User: How does this nanobody sit on its target, a cupin from Actinomycetota?

Target: MSKTEVEIRAVFKAEGLVPHSWSNGAGVRYGPHEHPYHKVLYCVEGSITFHTDQGDIKLSAGDRLDLAPETRHAATVGPTGVACLEAARPVR

Starting nanobody: EVQLVESGGGLVQAGGSLRLFCAASGFTVSDHDMAWLRQAPGKRREWVALIFRSGRITYADSVKDRFTISRDNAKNTVSLQMNSLKPEDTAIYFCARDWLSPNALWGQGTQVTVSS

Here is the predicted structure of the unmutated complex.
């Protein structure tokens, strides 16, 4: 487990969240969608670009993205792949 | 008690420069992702510069190499240096904390007008 991942898991723990991990290979695309929950996501390794109505946001290792419920987004995995940690924060 | 206050907007001729300031109170800017966004009349609000809590910086393509975001942790401020301004940069500029999250905090905005 990298130093970056250890630090990120500590952030989730401090916030009372239990993250799950996911990864994918270079150039993989996630189509537009939205969630009824607050998404808390960290990029752990590699990079991923999130496409939102207010612009594209590239995350690299150590970067965090919070998405309010019903925020429409898509994503494209960066050129070396990505590994992320993600949790849903309960609304209210 | 928790707020963001922008300043530094105004009228400037094309090709000129302007520096915007965002003063934060009630929280530490380095614990959050901080961004500058802008909204031109009749257009969607769009982000232009982002400094992640890690210190990593990214820009929208339309302002890359012309705008510079910076963070002063001692003063608890974020600033935006805008160079080579174009009429297309005319907008209300907003400072925001965690701008896509449910707990986003926004300033009231500062007008930037670039005349030819």
């Amino acid at each position: 487990m990298s130093k970056t991942e250890v630090e990120i898991r500590a952030v989730f723990k401090a916030e009372g969240l239990v993250p799950h991990s996911w990864s994918n290979g270079a150039g993989v695309r996630y189509g537009p969608h939205e969630h009824p929950y607050h998404k808390v996501l960290y990029c752990v390794e590699g990079s991923i670009t999130f496409h939102t109505d207010q612009g594209d946001i590239k995350l690299s290792a150590g970067d965090r993205l919070d998405l309010a419920p019903e925020t429409r987004h898509a994503a494209t995995v960066g050129p070396t792949g990505v590994a992320c940690l993600e949790a849903a924060r309960p609304v209210r | 008690e928790v707020q963001l206050v922008e300043s530094g907007g105004g009228l400037v001729q094309a090709g000129g420069s302007l520096r915007l300031f965002c003063a934060a109170s009630g929280f530490t800017v380095s614990d959050h992702d901080m961004a500058w966004l802008r909204q031109a009349p009749g257009k969607r609000r769009e982000w232009v510069a982002l400094i992640f809590r890690s210190g990593r910086i990214t820009y929208a393509d339309s302002v890359k190499d012309r705008f510079t975001i910076s963070r002063d942790n001692a003063k608890n401020t974020v600033s935006l240096q805008m160079n080579s301004l174009k009429p297309e940069d005319t907008a209300i500029y907003f400072c925001a904390r965690d701008w896509l999250s449910p707990n986003a905090l926004w300033g009231q905005g500062t007008q930037v007008t670039v005349s030819s």

Reply: Structures and outcomes here are computed, so every verdict on binding is a prediction. Numbering is sequential along each chain, not an antibody scheme.

The nanobody's CDR2 lies along target I57 through R64, while CDR3 reaches target Q54, I57, H38 and D66 through A68. In the framework, R44 forms a salt bridge with target D53, and W47 packs and hydrogen-bonds along target Q54 through I57. Each trial mutates the nanobody and is compared with the incumbent, the best design so far.

User: What happens with R56→Y and P102→A together?

Reply: The pair is predicted to be very harmful, leaving no reliable pose. In CDR2, R56 forms a salt bridge with target D63, hydrogen-bonds to the K58 backbone and packs against S60. In CDR3, P102 rests on target H38 and A68. Either loss could be responsible.

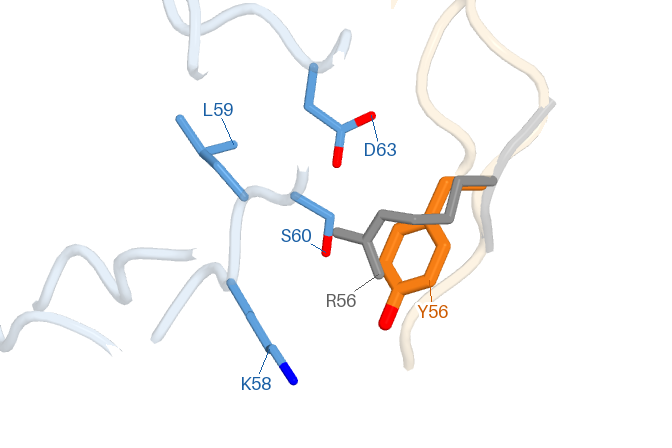
R56→Y overlaid on the earlier pose, with the old side chain gray, the new orange, and target K58, S60 and D63 blue. Each close-up shows one of several predicted models, with close polar atoms joined by dashes; only those that persist from model to model count as bonds in the text.

User: And D33→K with S101→Y?

Reply: This is also predicted to be very harmful. D33 in CDR1 only grazes target R64, and S101 in CDR3 packs against target D66. Charge repulsion or crowding might explain why no dependable pose emerges, but the mutations cannot be separated.

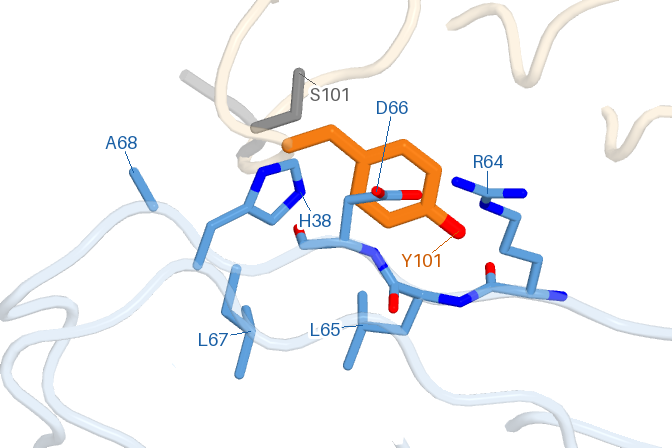
S101→Y overlaid on the earlier pose near target R64, D66 and A68.

User: What about R56→Q alone?

Reply: The prediction is strongly harmful, with the binder's placement now uncertain. Glutamine can hydrogen-bond but cannot form a salt bridge with target D63, which suggests the positive charge matters.

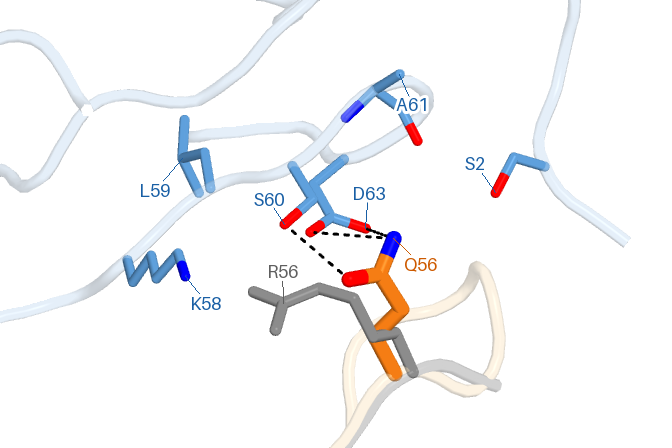
R56→Q beside target K58, S60 and D63.

User: How does L100→S fare?

Reply: It is predicted to be very harmful, and the pose becomes unreliable. L100 in CDR3 packs on target L67 and shares a backbone hydrogen bond with A68. Serine probably offers too little nonpolar surface.

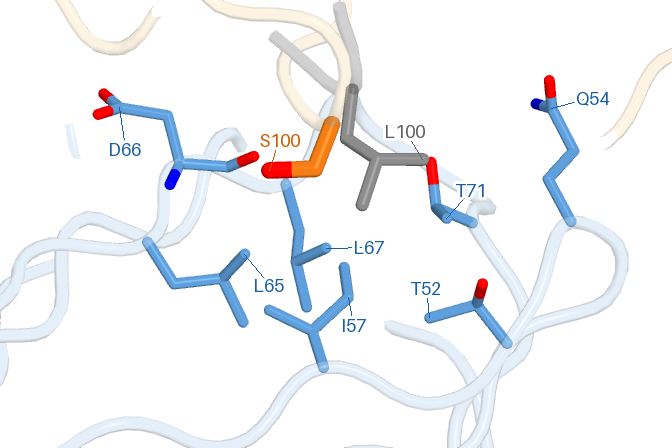
L100→S overlaid on the earlier pose near target T52, I57 and L67.

User: And L100→R?

Reply: Arginine is predicted to be very harmful too, with no trustworthy pose. Since small and long polar replacements both fare badly, target L67 seems to favor a hydrophobic partner.

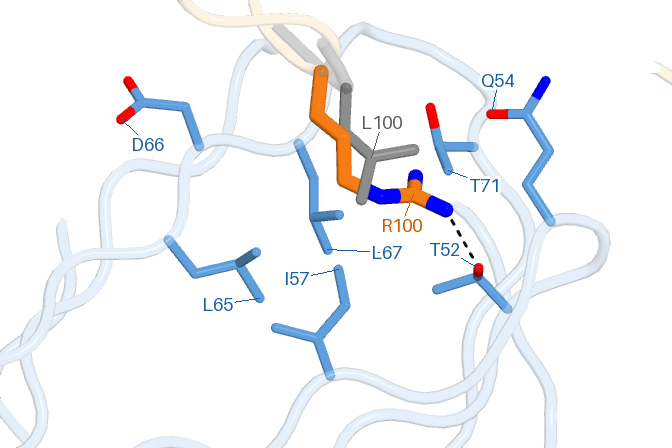
L100→R near target T52, I57 and L67.

User: What does S101→D do?

Reply: It is predicted to be severely harmful, leaving the docking unresolved. Serine's partner is target D66, so aspartate would plausibly bring two negative charges together.

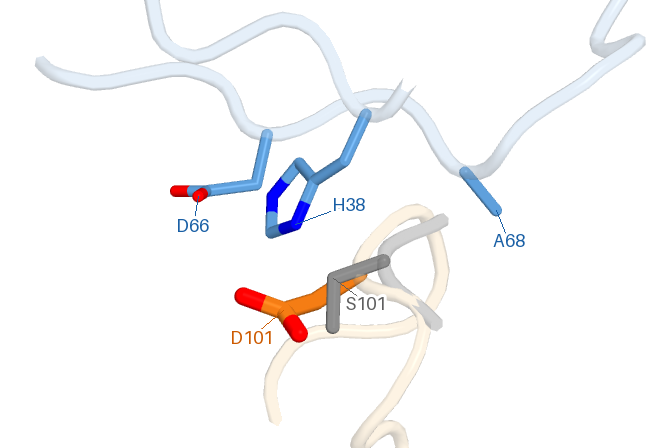
S101→D with target H38, D66 and A68.

User: How about F52→Q?

Reply: Expect it to be very harmful, with no convincing pose. The CDR2 phenylalanine covers target I57, L59 and D63, and a polar amide probably suits the two hydrophobic residues poorly.

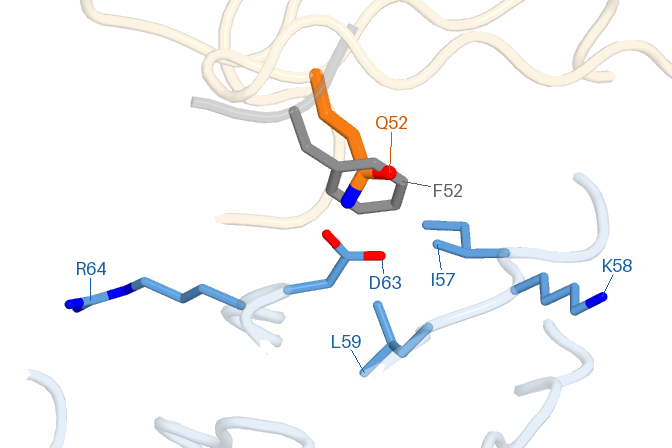
F52→Q beside target I57, L59 and D63.

User: What of S54→N with L100→W?

Reply: Together they are predicted to be very harmful, and the starting design remains the incumbent. S54 in CDR2 hydrogen-bonds to target D63, while L100 meets target L67. Larger side chains might disturb either contact, but there is no reliable pose to show which.

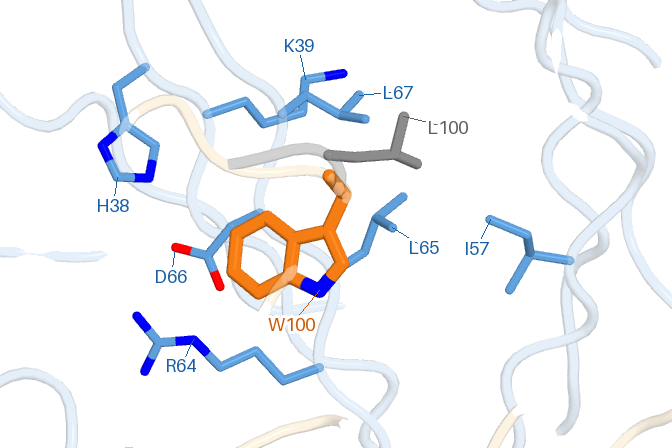
L100→W overlaid on the earlier pose near target L65, D66 and L67.

User: And T58→Q?

Reply: This mutation is predicted to be helpful and enters the incumbent. The CDR2 threonine makes no lasting contact, whereas glutamine packs on target K58 and hydrogen-bonds to its backbone. Its longer reach probably gives access to the strand's edge. Binder L50 also gains packing on target I57, while binder W99 loses target Q54.

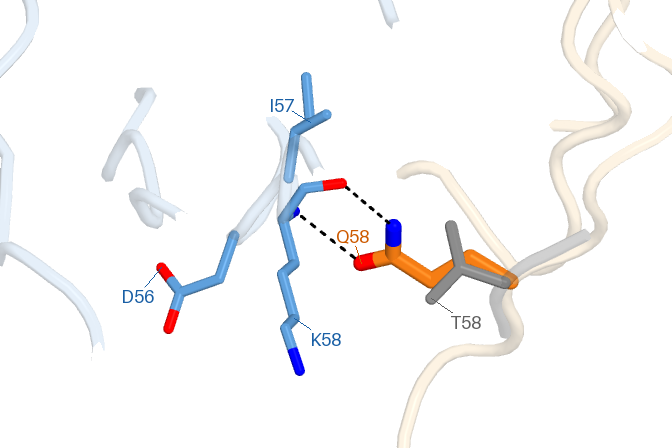
T58→Q alongside target D56, I57 and K58.

User: What happens with W99→F?

Reply: Predicted to be helpful, it is carried forward. In the incumbent, this CDR3 tryptophan packs only on target I57, while phenylalanine meets both I57 and Q54. Binder L100 also gains target T52, so the smaller ring may let the loop settle closer.

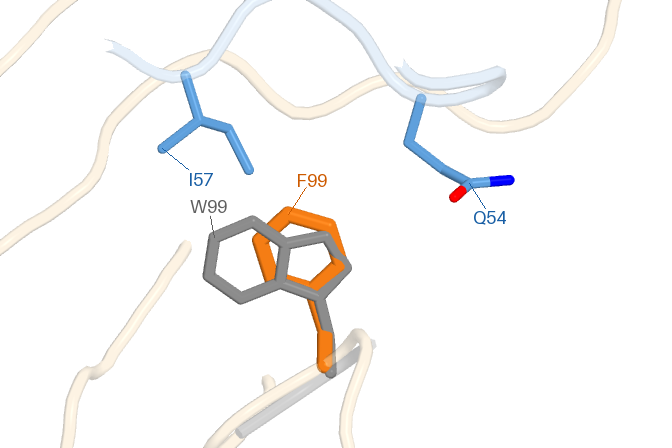
W99→F with target Q54 and I57.

User: How does F52→A compare?

Reply: It is predicted to be harmful and is dropped. Alanine gives up the packing on target I57, L59 and D63. Binder L37 also loses target Q54, L100 loses target T52, and Q58 loses a hydrogen bond to the target D56 backbone. The ring apparently steadies the wider interface.

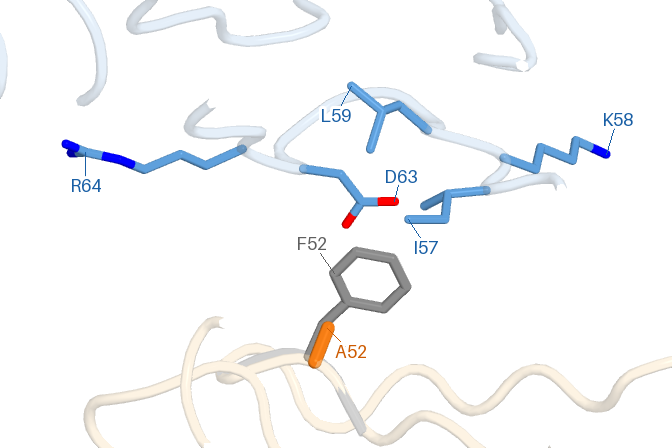
F52→A near target I57, L59 and D63.

User: And S54→T?

Reply: Threonine is predicted to be helpful and joins the incumbent. Serine by now only brushes target D63, whereas threonine hydrogen-bonds to it, perhaps because branching positions the hydroxyl better. Binder L37 loses its packing on target Q54.

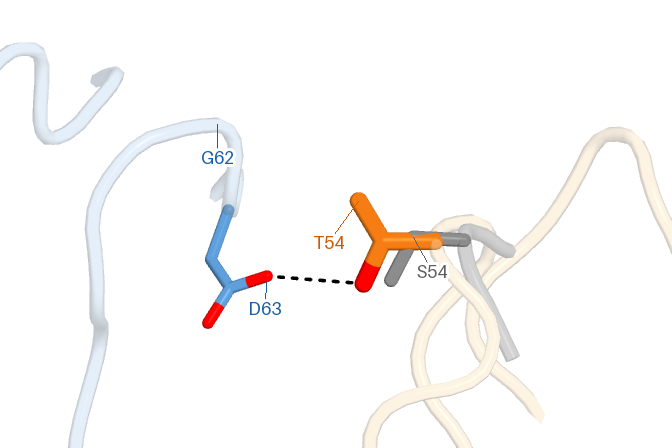
S54→T beside target G62 and D63.

User: What about P102→Y with N103→Y?

Reply: The pair is predicted to be helpful, and both are kept. Y102 retains proline's contacts with target H38 and A68 and adds P69 and V91. N103 hardly reaches target H38, but Y103 packs on it and on R89. Binder R45 also gains a hydrogen bond to target Q54. Broader coverage probably helps, though neither tyrosine can be credited alone.

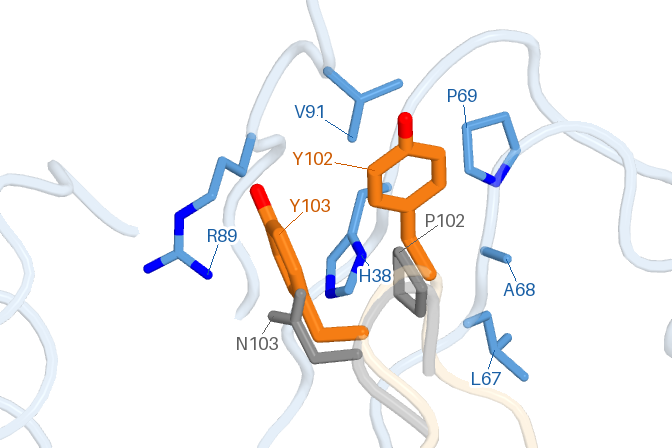
P102→Y and N103→Y among target H38, A68, P69, R89 and V91.

User: What does R56→A do?

Reply: The predicted effect is harmful, so arginine stays. Alanine loses the salt bridge with target D63, and binder Q58 loses its hydrogen bond to the target D56 backbone. This again points to the charge.

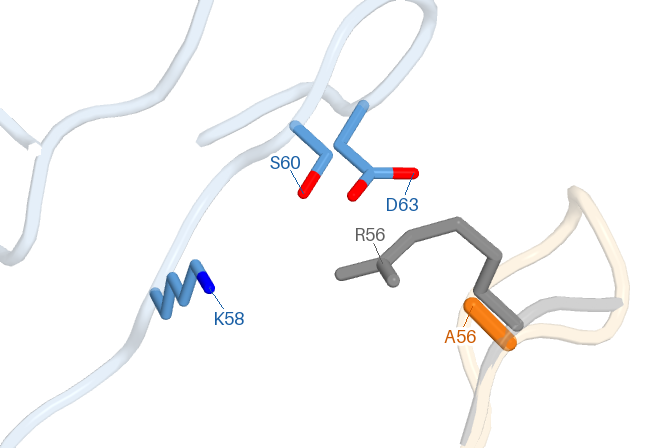
R56→A near target K58, S60 and D63.

User: And R53→Y with R56→L?

Reply: They are predicted to be very harmful, with no credible pose, and are discarded. R53 in CDR2 packs against target R64 despite their like charges. Leucine cannot keep R56's salt bridge with target D63, a likely cost, but tyrosine's share is unknown.

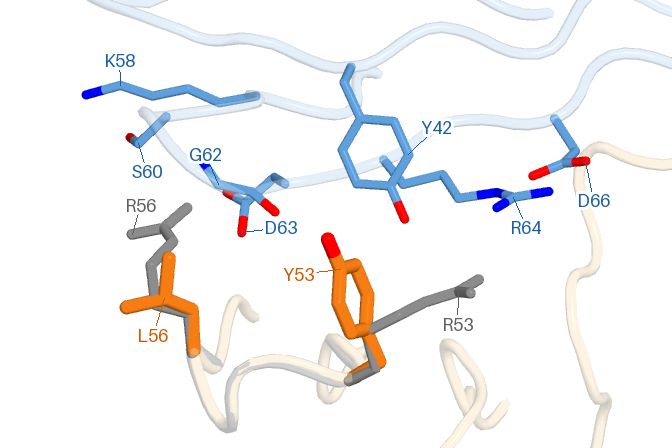
R53→Y and R56→L overlaid on the earlier pose near target D63, R64 and D66.

User: How about R53→F with Q58→T?

Reply: This combination is predicted to be very harmful and leaves the incumbent unchanged. Neither new residue holds a steady contact. Packing on target R64 and K58 disappears, along with hydrogen bonds to the target D56 and K58 backbones and binder L50's contact with target I57. Reverting Q58 undoes an earlier gain, so R53→F cannot be judged alone.

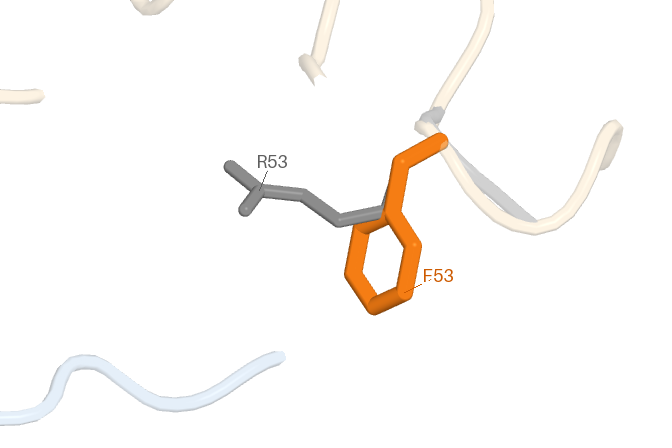
R53→F with the old binder overlaid on the new pose and no target residue close enough to draw.

User: Which design comes out best, and what does this target want?

Reply: The best carries S54→T, T58→Q, W99→F, P102→Y and N103→Y. It is predicted to bind far better than the start, with a confidently modelled interface.

Final nanobody: EVQLVESGGGLVQAGGSLRLFCAASGFTVSDHDMAWLRQAPGKRREWVALIFRTGRIQYADSVKDRFTISRDNAKNTVSLQMNSLKPEDTAIYFCARDFLSYYALWGQGTQVTVSS

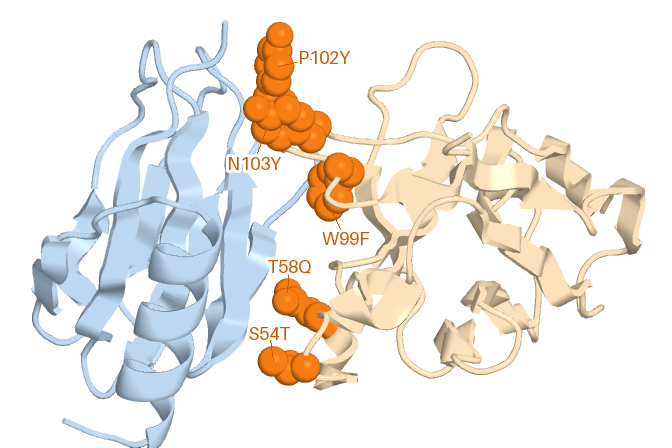
The final complex, with the target pale blue, the binder pale orange and the mutated side chains as orange spheres.

The predictions favor hydrophobic packing, with binder F52 over target I57 and L59, F99 against target Q54 and I57, and L100 against target L67. Tyrosines at binder 102 and 103, tested only together, extend coverage around target H38. Target D63 favors a positive charge at binder 56 and threonine's hydroxyl at 54, while glutamine at 58 reaches the target backbone. Framework R44 and W47 remain in contact, though their importance is untested.

The predictions argue against removing the charge at binder 56, shrinking or making polar the side chains at 52 and 100, and placing aspartate at 101 beside target D66.